The target is cysteine dioxygenase.

Target sequence: MPARSLTPAPAPAPNPSALLAFADQAAADPALIARLPLDPVDRTWLRIGGPGAAEAWLIGWPPGTGTGWHDHGGAVGAFLVVRGTLHEFTPPHPDVRPGRHVDVPFTPGTETQVRLPSGSARSFPHDHIHDVRNTSRTGHAVSLHVYSPALSLMRRYEQTGGRLVFHSAEGTGDWDHEPEPPYRA

Starting binder: MEIEFIYDDPVFRIFPDEFEGVEAIFIEFEKVRRTADGEKRERKLVVVVANPKNLVEIFLKYAKRVYR

Here is the predicted structure of the unmutated complex.
Amino acid sequence: MPARSLTPAPAPAPNPSALLAFADQAAADPALIARLPLDPVDRTWLRIGGPGAAEAWLIGWPPGTGTGWHDHGGAVGAFLVVRGTLHEFTPPHPDVRPGRHVDVPFTPGTETQVRLPSGSARSFPHDHIHDVRNTSRTGHAVSLHVYSPALSLMRRYEQTGGRLVFHSAEGTGDWDHEPEPPYRA
Amino acid sequence: MEIEFIYDDPVFRIFPDEFEGVEAIFIEFEKVRRTADGEKRERKLVVVVANPKNLVEIFLKYAKRVYR
Repeated sequence: MPARSLTPAPAPAPNPSALLAFADQAAADPALIARLPLDPVDRTWLRIGGPGAAEAWLIGWPPGTGTGWHDHGGAVGAFLVVRGTLHEFTPPHPDVRPGRHVDVPFTPGTETQVRLPSGSARSFPHDHIHDVRNTSRTGHAVSLHVYSPALSLMRRYEQTGGRLVFHSAEGTGDWDHEPEPPYRA
Repeated sequence: MEIEFIYDDPVFRIFPDEFEGVEAIFIEFEKVRRTADGEKRERKLVVVVANPKNLVEIFLKYAKRVYR
């Protein structure tokens, strides 16, 4: 048993194509997509299994919701937009230095933004920090996220004073009954 | 200092410890459920708080999720 679920497991170097292929296959199943309840205010999620040691999540995004700045610990990941449009924001440079996750220089307005309409997909390496948002004022988005290995640690950051500053972290060994999405709505 | 409350469902611990080279405050939440075979852990969540001034806010946020 992992004694400290907040220590990321050493991540294998998974093939991002395998994660994306799983996402495409799962997203093509309308019965699976229909199992996700959508809420008018709060994000919703449904955990589904993934290939090998991977873990997948179907996530519903009410208008105006987002993840906030976060990473996935040692997991690599991918996500596919099934319905609607999401925007992914990333810092102007990708990595945190030695000591990992103390804080990261980040001038507001220098972040990269990528618009991801339905059918779009992204993959990302270990320690990738991003903020994902549904900027629509009227419609839900739905996306499918795959992490390898299964998500065991998320670090959350607050943008302040020209930096992303470590704010909190969450991890669990026993998410099976009601897992949390990668960040707080 | 470590604070532990042992009740059937709402069990949590708060203690200082190091997280990735930084001193922080850990909150361990645990919810258990009684069954015919004994107690089973229904939920466990560990949260790390970087700044003590945010402790109460973060505790209440996650306690609501675990013990709902």

All structures and binding outcomes described here were predicted by computation, not measured.

## Round 1: R43M

R43, on the binder's third strand, lightly brushed the target's D174 and E178. Predicted affinity declined sharply from the starting design, and no reliable pose emerged. Methionine removed a positive charge beside acidic residues, so the arginine may have supplied more attraction than its faint contacts suggested.

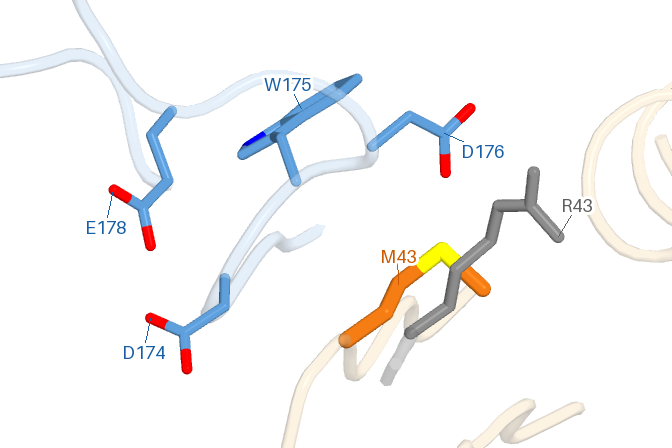
R43M near target D174, W175, D176 and E178, with the old side chain gray, the new one orange and target residues blue. The close-ups each come from a single predicted structure, whose polar contacts are dashed; the description keeps to bonds found in a majority of the models.

## Round 2: R41H, N54L, I58N

Binder R41 formed a salt bridge with target D174, while in the helix N54 grazed target H167 and I58 packed against it. According to the prediction, these mutations made the binder far worse at holding the target. It could not be placed with confidence. Losing the charge at 41 or the nonpolar surface at 58 could each have been responsible.

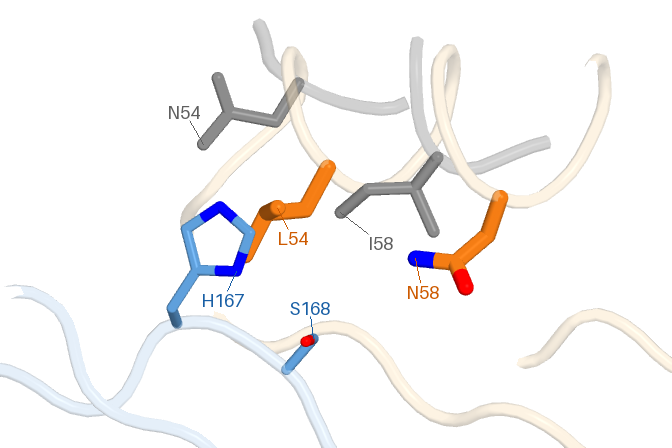
N54L and I58N, overlaid on the earlier pose, near target H167 and S168.

## Round 3: E20D, V46I, N54S

The binder's loop residue E20 paired with target R155. V46 rested on target L6 and hydrogen-bonded to G171 backbone to backbone, and N54 skimmed target H167. Following these mutations, the modelled complex showed severely impaired binding, with no dependable arrangement. Aspartate kept the charge but may have lacked the reach, and isoleucine may have crowded the strand.

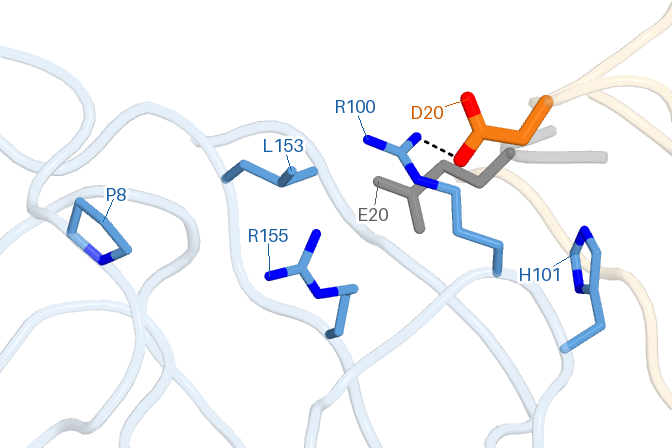
E20D among target R100, H101, L153 and R155.

## Round 4: Y7D, V46P, N54S

Binder Y7 had no lasting target contact, V46 lay against target L6 and G171, and N54 was just within reach of target H167. With these mutations, the predicted association deteriorated greatly, and the pose became uncertain. Proline was a natural suspect, since it lacks a backbone amide hydrogen and disrupts strand pairing.

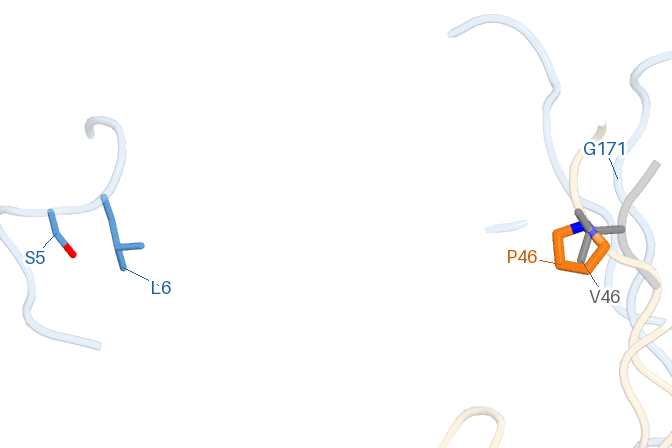
V46P beside target S5, L6 and G171.

## Round 5: E20A, A50G, R65Y

Binder E20 and R65 made salt bridges with target R155 and E180, respectively. A50 nestled against target F166 and H167, sharing a backbone hydrogen bond with the latter. The mutations yielded a binder predicted to grip far less firmly than the start. No convincing complex formed, perhaps because charge pairs and alanine's methyl group were removed together.

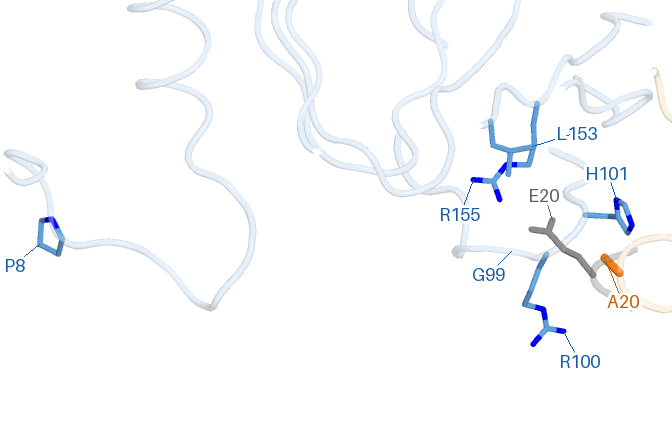
E20A near target R100, H101, L153 and R155.

## Round 6: E42S, L45F, R68E

On the third strand, binder E42 grazed target D174, and L45 lay loosely along target E170, G171, T172 and W175. The terminal R68 paired with target E178. Our model suggested that these mutations hindered recognition of the target. F45 packed against the residues leucine had only skimmed, but S42 and E68 made no stable contact, and binder V48 lost its packing on target A169. The charge reversal at 68 may have outweighed the added aromatic contact.

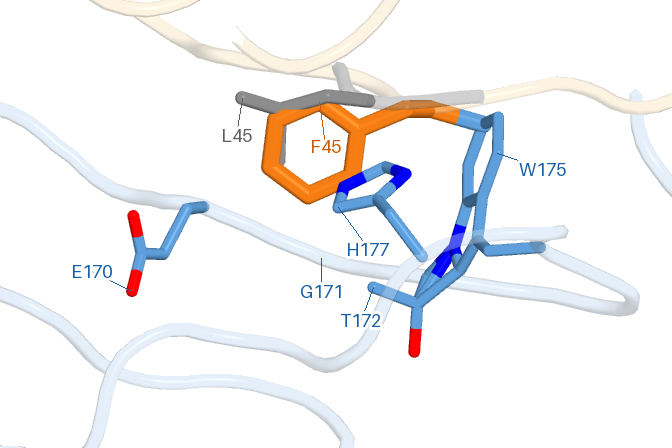
L45F alongside target E170, G171, T172 and W175.

## Round 7: E20K, F26I, R41K

Binder E20 and R41 were salt-bridged to target R155 and D174, respectively, and F26 made glancing contact with target L6. Predicted affinity fell steeply from the best design so far, leaving no trustworthy pose. Lysine at 20 would face a like charge, a plausible cause that could not be separated from the other mutations.

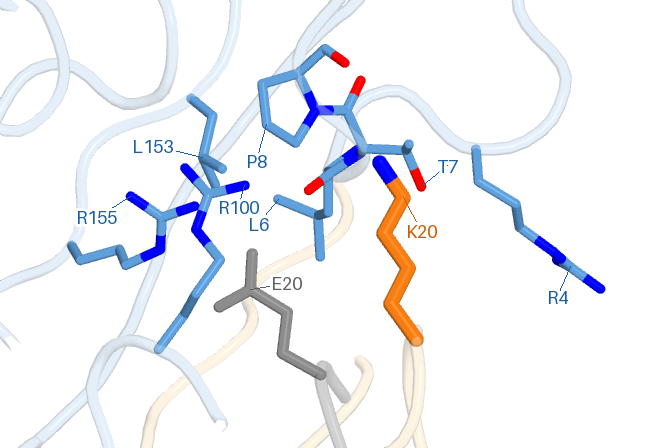
E20K, overlaid on the earlier pose, near target R100, L153 and R155.

## Round 8: A50V, K61R, Y62F

Binder A50 sat against target F166 and H167. In the helix, K61 lay near the similarly charged target R156, and Y62 packed on and hydrogen-bonded to target E170. According to the prediction, the mutant was much worse at holding the target. Its position was unresolved. Branched valine may have been too bulky for a spot where the backbones met.

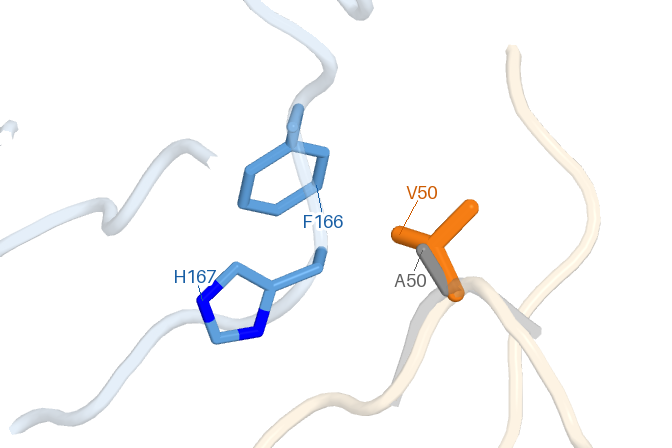
A50V against target F166 and H167.

## Round 9: F19L, K61L, Y62M

F19, on the binder's first strand, covered target L6, F166 and A169, while K61 neighboured target R156 and Y62 leaned on target E170. Following these mutations, computed binding was greatly impaired, and no credible pose remained. Any relief of repulsion at 61 was perhaps outweighed by losing the broad aromatic faces at 19 and 62.

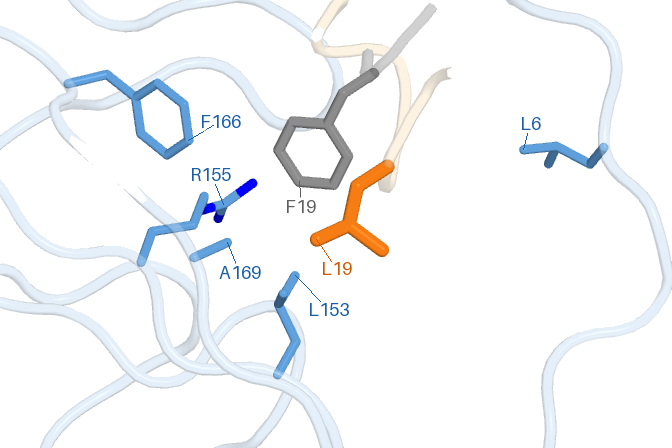
F19L near target L6, F166 and A169.

## Round 10: V46M, A50G, K61R

Binder V46 and A50 made backbone hydrogen bonds to target G171 and H167, respectively, and K61 stood close to target R156. With these mutations, the modelled association weakened drastically, with no settled placement. Methionine favors strands less than valine does, and glycine adds flexibility, so the pairing may have loosened at both ends.

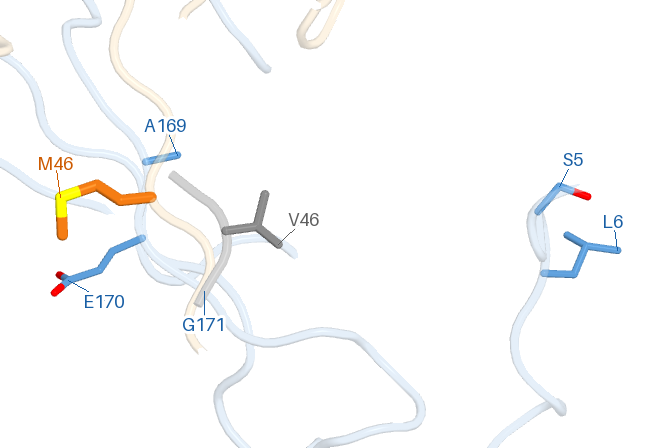
V46M near target L6, A169, E170 and G171.

## Round 11: K44R, F59L, K61R

Binder K44 lightly touched target T172, D174 and W175, F59 had no persistent target contact, and K61 was near target R156. The resulting binder was predicted to grip less firmly than the best design so far, still the starting sequence.

The pose shifted. R44 hydrogen-bonded to the backbone of target G171 and packed there and on T172 and W175, while binder N54 settled against target H167. Neither L59 nor R61 held a contact, and binder F19 and V46 came away from target L6. The new contacts apparently did not compensate for the rearrangement.

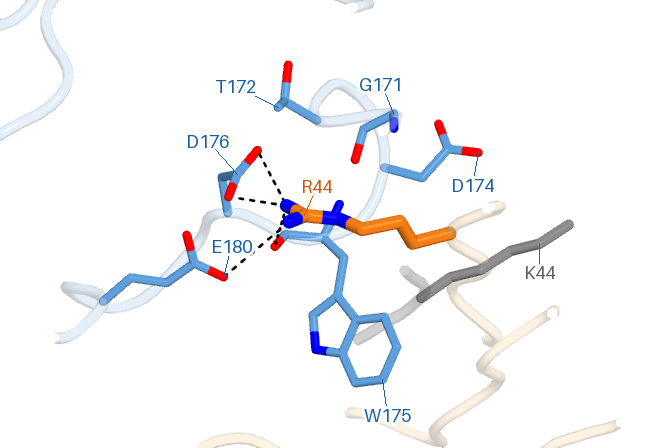
K44R near target G171, T172, D174 and W175.

## Round 12: E30F, K53R, V66F

Binder E30, on the second strand, and K53 and V66, in the helix, all lacked stable target contacts. Our model suggested that these mutations enhanced recognition, and they were carried forward. The new side chains did not engage the target either, though binder E20 gained packing on target G99. The contacts offered little explanation, and an indirect effect on the binder's fold was possible.

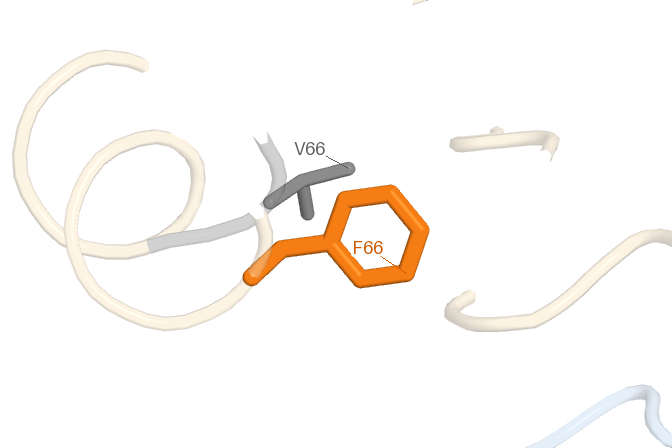
V66F, with no target residue close enough to be drawn.

## Round 13: V22E

V22, on the binder's second strand, packed against target H101. Predicted affinity improved over the best design so far, and the mutation was kept.

E22 retained that packing, lay against target R100 and formed a salt bridge with it. Binder F19 also packed on R100, and binder E20 and E23 gained hydrogen bonds to it, although E20 left target G99. As the only mutation, V22E accounted for the gain, probably because its carboxylate complemented the arginine and helped secure this target loop.

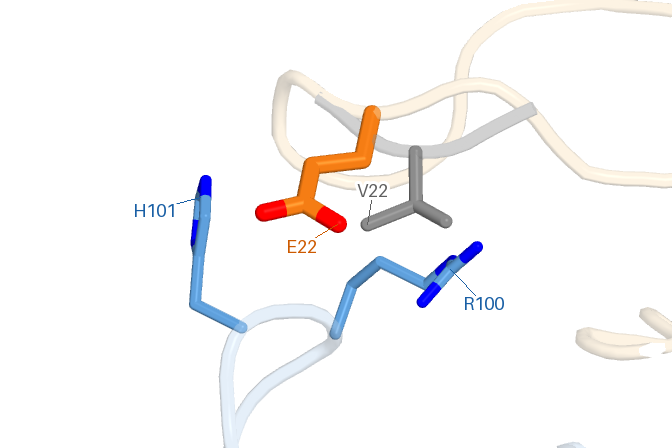
V22E beside target R100 and H101.

## Round 14: E20Q, E22S, N54A

Binder E20 paired with target R155 and hydrogen-bonded to the backbone of R100. E22 engaged target R100 and H101, and N54 brushed target H167. According to the prediction, the mutant held the target far more poorly than the best design so far. No reliable pose was found, most likely because neutral side chains could not replace the salt bridges.

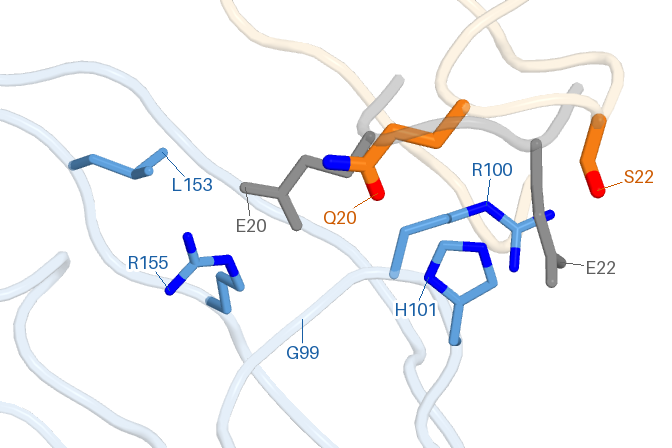
E20Q and E22S, overlaid on the earlier pose, near target R100, H101 and R155.

## Round 15: E2D, E28K, Y62W

In the best design so far, binder E2 and E28 had no consistent target contact, while Y62 packed on and hydrogen-bonded to target E170. Following these mutations, the complex showed improved predicted binding, and all were retained.

The pose shifted, with K28 forming a salt bridge to target D176 and D2 remaining free. W62 kept the packing on target E170 without the hydrogen bond. Binder E20 gained hydrogen bonds to target H101 and now bonded to R100 through its own backbone, while binder F19 and E22 stopped packing on R100. The new charge pair and larger ring may both have helped, but neither was tested alone.

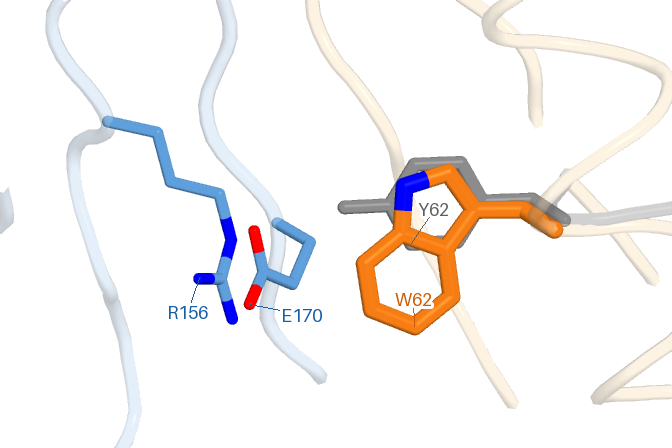
Y62W near target R156 and E170.

## The final design

The best design overall carried E2D, V22E, E28K, E30F, K53R, Y62W and V66F. It was predicted to bind far better than the start, with a confidently modelled interface.

Final binder: MDIEFIYDDPVFRIFPDEFEGEEAIFIKFFKVRRTADGEKRERKLVVVVANPRNLVEIFLKWAKRFYR

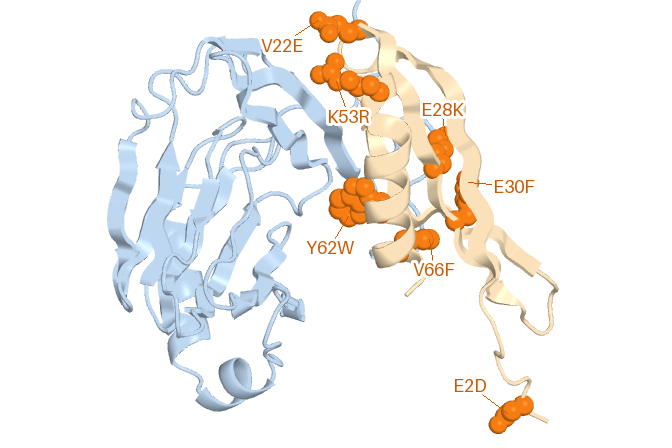
The final complex, with the target pale blue, the binder pale orange and side chains that differ from the start shown as orange spheres.

The predictions favored a binder that paired its backbone with the target's strand, through V46, V48 and A50 to target G171, A169 and H167. Compact nonpolar side chains suited these positions, supported by binder F19 on target F166 and A169, I58 on target H167, and a large aromatic at 62 on target E170.

Around this core, they favored complementary charges: glutamate at binder 20 for target R155, glutamate at 22 for target R100 and H101, and lysine at 28 for target D176. The case for position 22 was the cleanest.

Every variant that replaced binder F19, E20, V46 or A50 fared far worse in prediction, though always with other mutations present. Such changes appeared best avoided, as did removing positive charge facing the target's acidic D174 and E178.